The target is a VapC toxin family PIN domain ribonuclease from Cytophagia.

Target sequence: MSARFEINGVELVVDTNVLINLAEGKPGLDQYVNGNRLYVSSITEIELLGWYKITKEQVAFFTLLLSDCKIVGLKSEVKKLAIGLKQKQKVRLPDAIIAATSLYLDLPLVTYDSGFEKIKNENLILLS

Starting minibinder sequence: PEEKLRKYTDLFIAAIEDPEDKEIFGARIKKIAEMVLAGAPLQEVNAAFGKIYNNLDMSPKVLHHYNKVVIYAIKYLVEYERSQ

The two are predicted to dock like this:
């Protein structure tokens, strides 16, 4: 009885590419995501929904997907971490904020983007 | 990753203050580590973590070590899948 109401014990930060790959049904991605609590940066929300070629169907799908995620704003602590990351190595602003969100929450960052490897973050889980 | 998985499993257990919780959830996290090292499906590993997450009131210190176990379990299984 209680097992049907239990959730998995895994919380993850995911980036824009993971959400896109989920929408496209990428094989093998479900095992990392299904039943797990997902956190996304508000930067990811903007990148995903702000794509200039996005269709109305995609907006509806991603809005529903994001409603199941925890959206993390650009809080003072996240901002400080992102500033530090950008001072230490050349990294794009969205990536710095996403990595900073993972560090702030002390949670794994799951991504397909190998660009995150240049940021020192032992919480990084790079998928291929 | 195996070394780190074992390290954080021990640190998680050590951080639990209540002796009854330490015994129960220590056994559970050790079983999870065994599952991971045997290459168990990630879905089963995630559900097994749920038996701790949903039932243990974790302090910030305990939760920190818990999250590290999760990280290194997933890293190990990613590498395990690639070796198949």
């Amino acid at each position: 009885m209680s097992a049907r109401f239990e959730i998995n014990g895994v919380e993850l930060v995911v980036d824009t590419n993971v959400l896109i790959n989920l929408a496209e049904g990428k094989p093998g991605l479900d095992q990392y995501v299904n039943g797990n609590r997902l956190y996304v940066s508000s930067i990811t929300e903007i990148e995903l929904l702000g794509w200039y070629k996005i269709t109305k169907e995609q907006v509806a799908f991603f809005t529903l997907l994001l409603s199941d995620c925890k959206i993390v704003g650009l809080k003072s602590e996240v901002k400080k971490l992102a500033i530090g990351l950008k001072q230490k190595q050349k990294v794009r602003l969205p990536d710095a904020i996403i990595a900073a969100t993972s560090l702030y929450l002390d949670l794994p960052l799951v991504t397909y983007d190998s660009g995150f490897e240049k940021i020192k973050n032992e919480n990084l889980i790079l998928l291929s | 990753p195996e070394e780190k998985l074992r390290k954080y499993t021990d640190l998680f257990i050590a951080a639990i203050e209540d002796p009854e919780d330490k015994e129960i959830f220590g056994a559970r996290i050790k079983k999870i580590a065994e599952m991971v090292l045997a290459g168990a499906p990630l879905q089963e590993v995630n559900a097994a973590f749920g038996k701790i997450y949903n039932n243990l009131d974790m302090s910030p210190k305990v939760l920190h070590h818990y999250n590290k176990v999760v990280i290194y379990a997933i890293k190990y299984l990613v590498e395990y899948e690639r070796s198949q």

All structures and changes in binding described here were predicted computationally rather than measured in the lab.

## Candidate 1: R82K

R82K, near the end of the binder's helix 4, raised computed binding. The arginine had hydrogen-bonded to the backbone of target L126, whereas the lysine only grazed L126 and S128. Binder N46 also lost its hydrogen bonds to target G9 and Q31, so the contacts did not explain the gain. This candidate became the template for further substitutions.

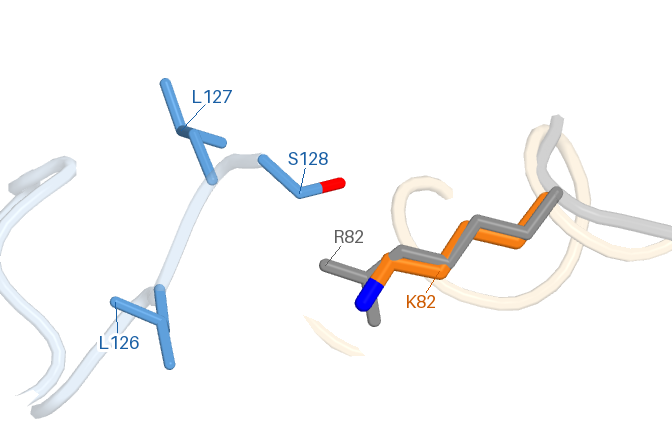
R82K beside target L126, L127 and S128, with the old side chain gray, the new one orange and target residues blue. These views use one predicted model apiece and draw its polar contacts as dashes; the description keeps to bonds found in a majority of the models.

## Candidate 2: L42A, A47S, Y53A

With L42A, A47S and Y53A in helix 3, computed binding went down sharply. Binder Y53 had lain against target R4, I7 and E11, hydrogen-bonding to R4 and E11, while alanine merely brushed target M1. Positions 42 and 47 kept their partners. Removing the tyrosine was the likeliest cause, although it was not tested alone.

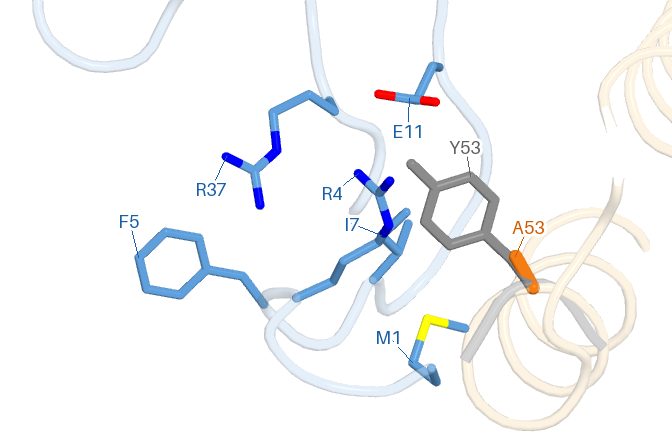
Y53A among target M1, R4, I7 and E11.

## Candidate 3: Y8E, K68N, V70I

Combining Y8E in helix 1 with K68N and V70I in helix 4 gave a candidate that ranked far lower. Binder K68 had formed salt bridges with target D106 and E122 and a hydrogen bond with N123; the shorter, neutral asparagine kept none of them. Position 70 still met target V10, and position 8 lost only a marginal contact. The missing positive charge between two acids was probably the main cost.

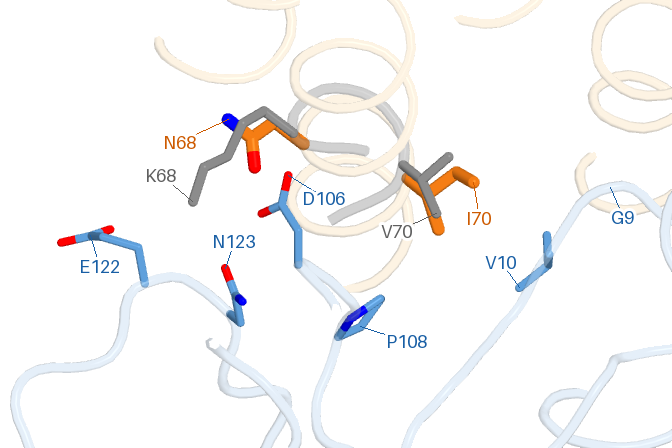
K68N and V70I with target V10, D106, E122 and N123.

## Candidate 4: D57Y

D57Y, in the loop between helices 3 and 4, was expected to give a weaker binder. The aspartate had rested against target M1, and the tyrosine found no stable partner. Binder N46 regained its hydrogen bonds to the target backbone, evidently without compensating. A bulky ring may simply have suited this loop less well.

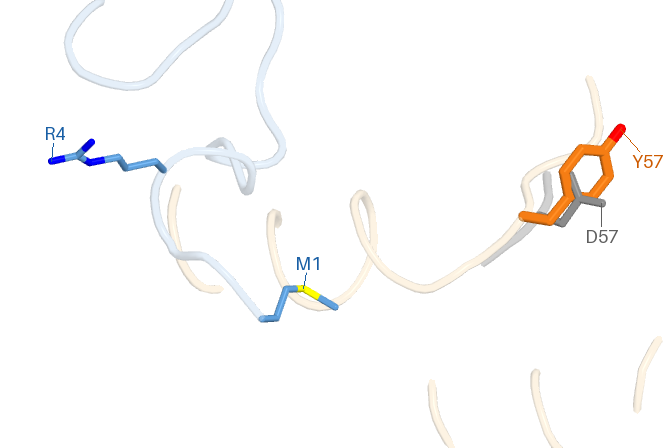
D57Y near target M1 and R4.

## Candidate 5: N46F

Computed binding went up with N46F in helix 3. In the template, the asparagine had packed only against target V10; the phenylalanine reached V10, Y32 and N36, and binder I74 picked up target P108. Valine and tyrosine offer a largely nonpolar surface, which an aromatic ring presumably covered better than a small amide. N46F joined R82K in the template.

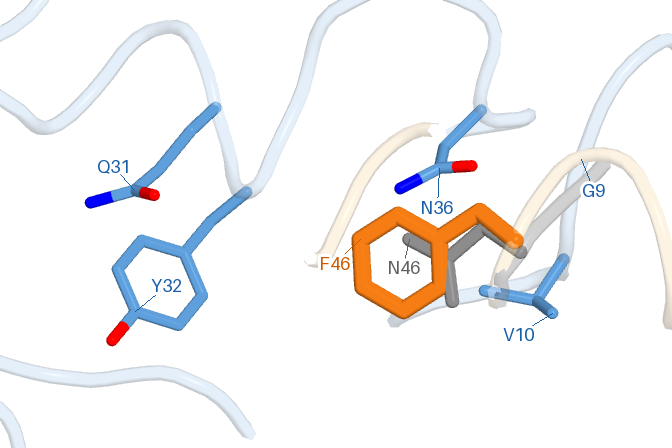
N46F with target V10, Y32 and N36.

## Candidate 6: I71T

I71T in helix 4 left computed binding essentially unchanged. Isoleucine had contacted target P108 and N123, and the smaller, more polar threonine retained only N123. The contact with the proline therefore seemed dispensable. The template kept its isoleucine.

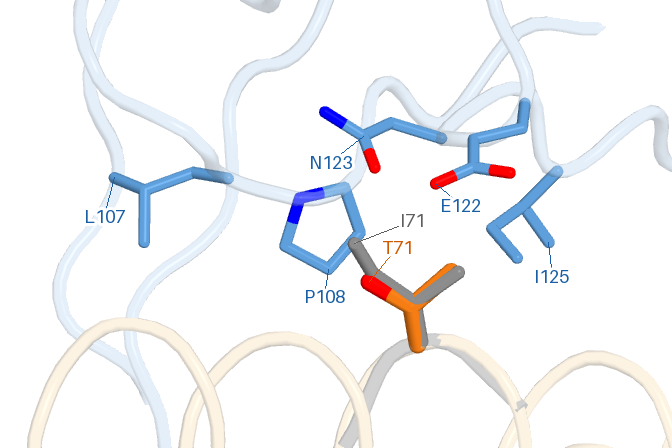
I71T facing target P108 and N123.

## Candidate 7: K75W

The candidate carrying K75W in helix 4 ranked far below the template. The lysine had hydrogen-bonded to the backbone of target E122 and L124 while lying against I125. Tryptophan made only glancing contact with L124 and I125, and binder N67 and I74 lost packing too. A rigid ring apparently could not replace a flexible chain that delivers an amino group to backbone carbonyls.

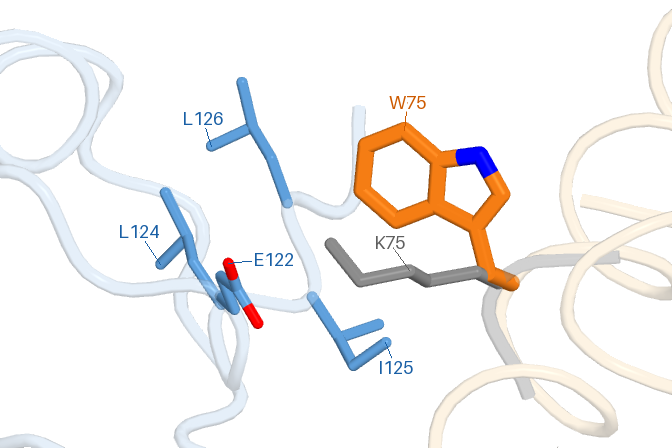
K75W alongside target E122, L124 and I125.

## Candidate 8: F25Y

F25Y in helix 2 made no appreciable difference to the ranking and was not kept. Neither ring had a persistent contact with the target, so the added hydroxyl presumably had nothing to offer the interface.

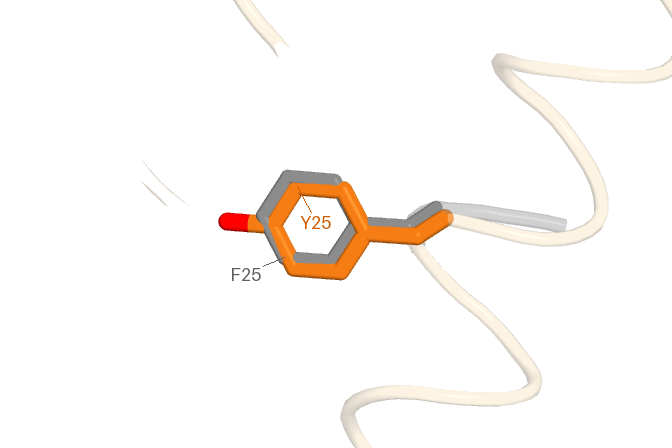
F25Y, with no target residue near enough to be drawn.

## Candidate 9: F46A, P60D, I71T

F46A in helix 3, together with P60D and I71T in helix 4, sent computed binding down steeply. Binder A46 contacted target N8, G9 and V10 but no longer reached Y32 or N36. Position 60 lay off the interface, and I71T alone had been neutral. That pointed to the missing phenyl ring, though an effect of replacing the proline could not be excluded.

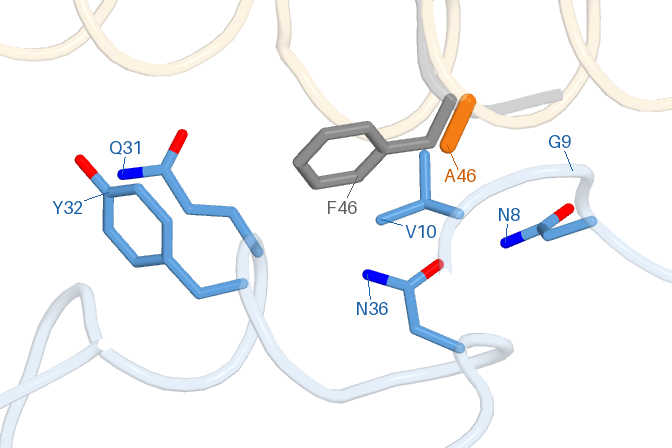
F46A with target N8, G9, V10, Y32 and N36.

## Candidate 10: D18N, K61E, I71T

The loop substitution D18N, with K61E and I71T in helix 4, was expected to make a stronger binder. Positions 18 and 61 had no lasting target contact before or after, and T71 again kept target N123 while losing P108. Elsewhere, binder K4 gained a salt bridge to target E122, and binder I74 exchanged target P108 for Y32. These indirect changes may have helped, but no single substitution could be credited. All three entered the template.

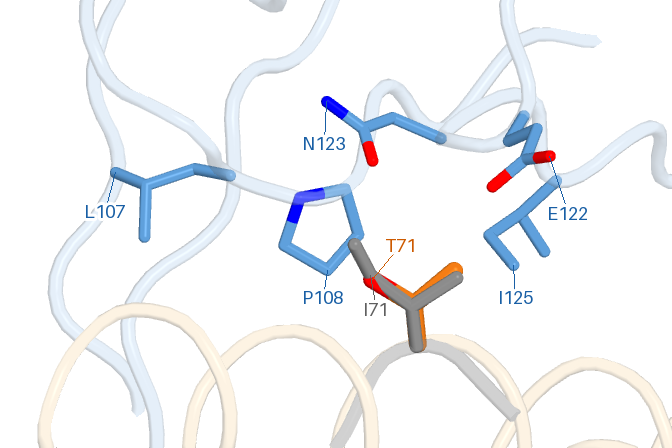
I71T amid target P108, E122, N123 and I125.

## Candidate 11: T71Q

With T71Q in helix 4, computed binding went down. Glutamine touched more of the target than threonine had, adding P108 and I125 to N123. However, binder K4 lost its salt bridge to target E122, and binder Q43 lost hydrogen bonds to the backbone of target Q31 and N34. Accommodating the longer side chain may have shifted the binder at their expense.

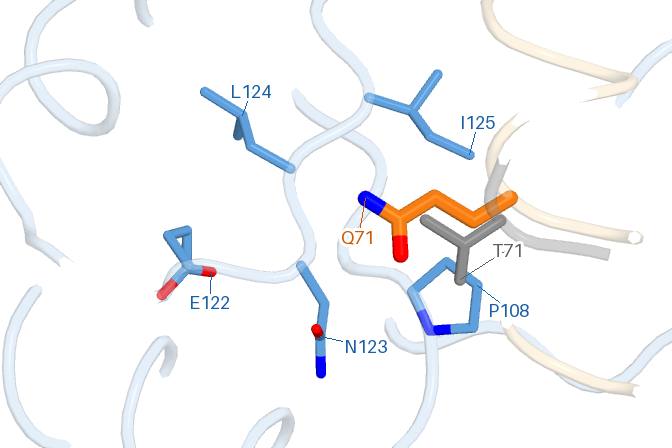
T71Q against target P108, N123 and I125.

## Candidate 12: A47R, G50M, N54R

A47R, G50M and N54R, all in helix 3, produced a candidate expected to be a much weaker binder. Binder N54 had packed against target E6 and hydrogen-bonded to the backbone of I7, and arginine did neither. Binder M50 settled against target N8 and G9, R47 found no partner, and Y53 lost its packing with target E11. Three larger side chains plausibly crowded this target loop, though their separate effects were unresolved.

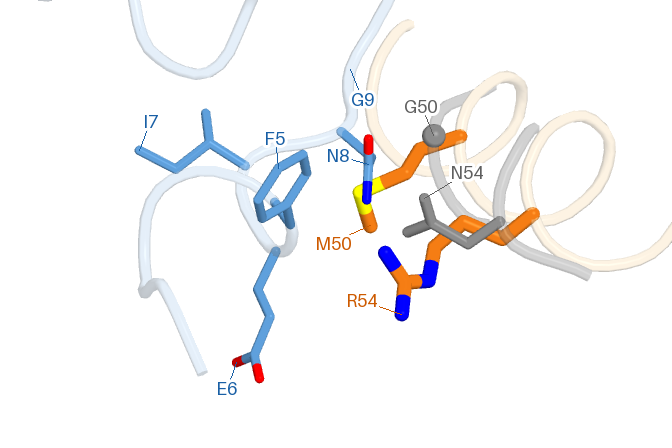
N54R and G50M along the target loop from F5 to G9.

## Candidate 13: H64K

H64K in helix 4 ranked lower than the template. Histidine had hydrogen-bonded to target D106, which lysine scarcely touched despite its complementary charge. Binder Y53 and L56 also lost their backbone hydrogen bonds to target R4. Placement of the hydrogen-bonding group seemed to matter more here than charge.

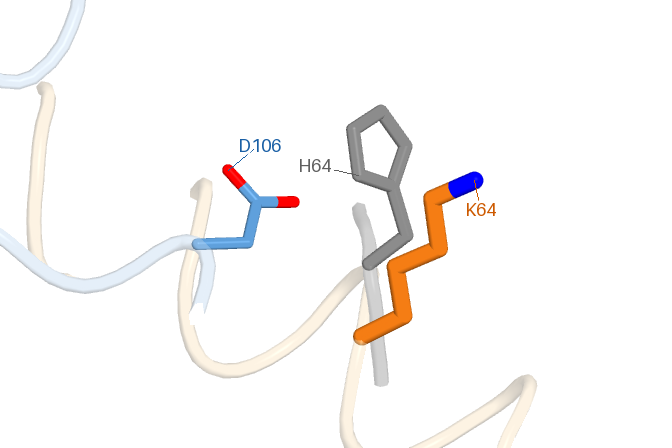
H64K opposite target D106.

## Candidate 14: K75M

Computed binding fell with K75M in helix 4. Methionine packed against target N123 and I125 but could not donate lysine's hydrogen bonds to the backbone of E122 and L124. Binder K4 and Y53 also let go of target E122 and R4, respectively. Since methionine roughly preserves lysine's shape, this result and K75W together suggested that the amino group mattered.

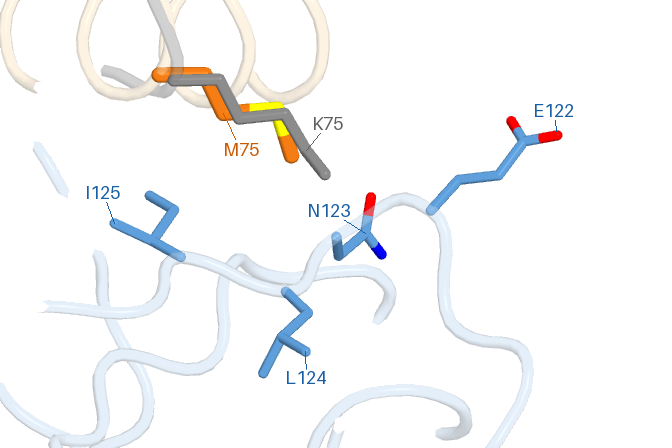
K75M with target E122, N123, L124 and I125.

## Candidate 15: L42M, H64Y, Y72I

Adding L42M in helix 3 and H64Y and Y72I in helix 4 lowered the ranking greatly. Binder M42 held target Y32 but lost Q31. Binder Y64 leaned on target D106 without histidine's hydrogen bond, and I72 gave up the tyrosine's bond to target E122. Losing polar partners for both acids was a reasonable explanation, but none of these substitutions was isolated.

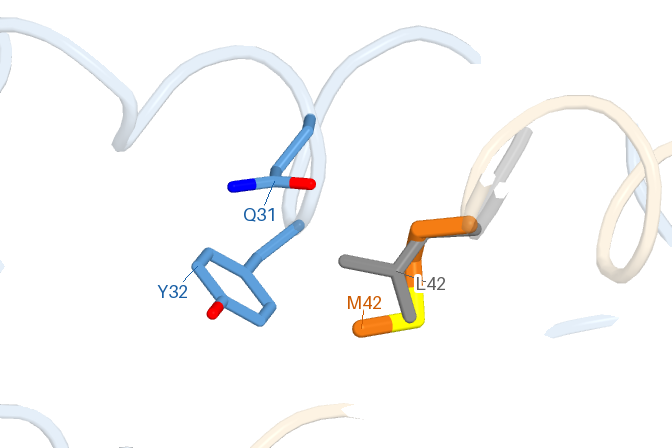
L42M next to target Q31 and Y32.

## Candidate 16: L42A, A47V, K82I

The candidate with L42A and A47V in helix 3 and K82I in helix 4 ranked about level with the template and was not adopted. Binder A42 kept target Y32 while losing Q31, and positions 47 and 82 stayed peripheral. Binder I74 lost target Y32, and K75 lost its bond to target L124 but kept the one to E122. Tolerance of L42A here strengthened the suspicion that Y53A had driven the drop in candidate 2.

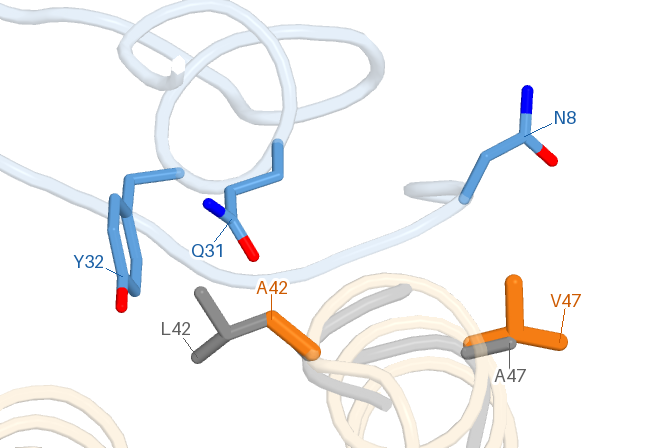
L42A and A47V near target N8, Q31 and Y32.

## Candidate 17: F46L, I74L, K75I

F46L in helix 3, with I74L and K75I in helix 4, brought computed binding far down. Binder L46 met target N8 and V10 but missed Y32 and N36, while binder L74 kept target I125 and also lost Y32. Isoleucine at 75 made none of lysine's hydrogen bonds. Earlier candidates made both 46 and 75 plausible contributors.

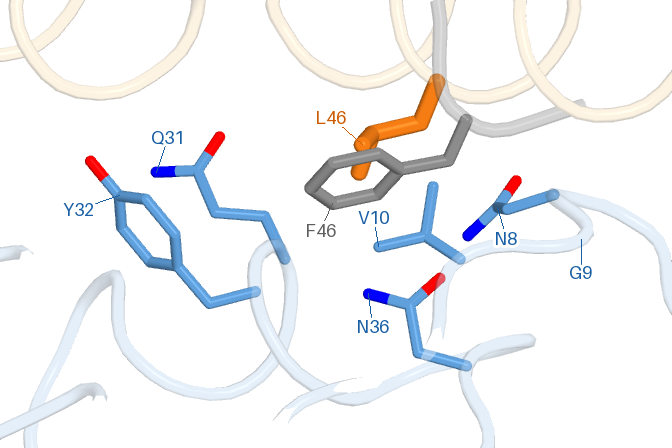
F46L with target N8, V10, Y32 and N36.

## The final design

Candidate 10 was the best overall, carrying D18N, N46F, K61E, I71T and R82K. It ranked far higher than the starting design, and its interface was predicted with confidence.

Final sequence: PEEKLRKYTDLFIAAIENPEDKEIFGARIKKIAEMVLAGAPLQEVFAAFGKIYNNLDMSPEVLHHYNKVVTYAIKYLVEYEKSQ

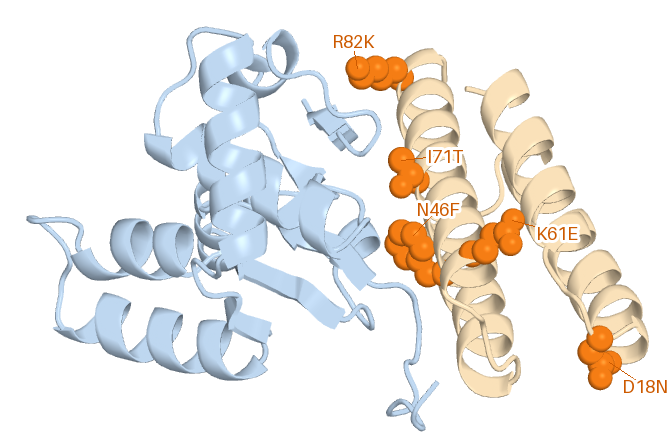
The final complex, with the target pale blue, the binder pale orange and side chains that differ from the start as orange spheres.

## What this target wants from a binder

The predictions favored an interface carried by binder helices 3 and 4. On helix 3, they preferred phenylalanine at 46 to cover target V10, Y32 and N36, and tyrosine at 53 to combine packing and hydrogen bonding around target R4, I7 and E11. Asparagine at 54, bonded to the backbone of target I7, and small residues at 47 and 50 appeared to suit the neighboring loop.

On helix 4, they favored well-placed hydrogen-bond donors: histidine at 64 for target D106, and lysine at 75 for the backbone of target E122 and L124. Lysine at 68 and tyrosine at 72 also engaged target E122, although their support, like that for 53 and 54, came from combined substitutions. Nonpolar residues at 70, 74 and 78 covered target V10, Y32 and I125. Position 71 accepted isoleucine or threonine better than glutamine, and 42 and 82 showed some latitude.

The changes to avoid, by these predictions, were removing the rings at 46 and 53, crowding the target's E6 to G9 loop, and exchanging helix 4's hydrogen bonds for bulk or charge alone.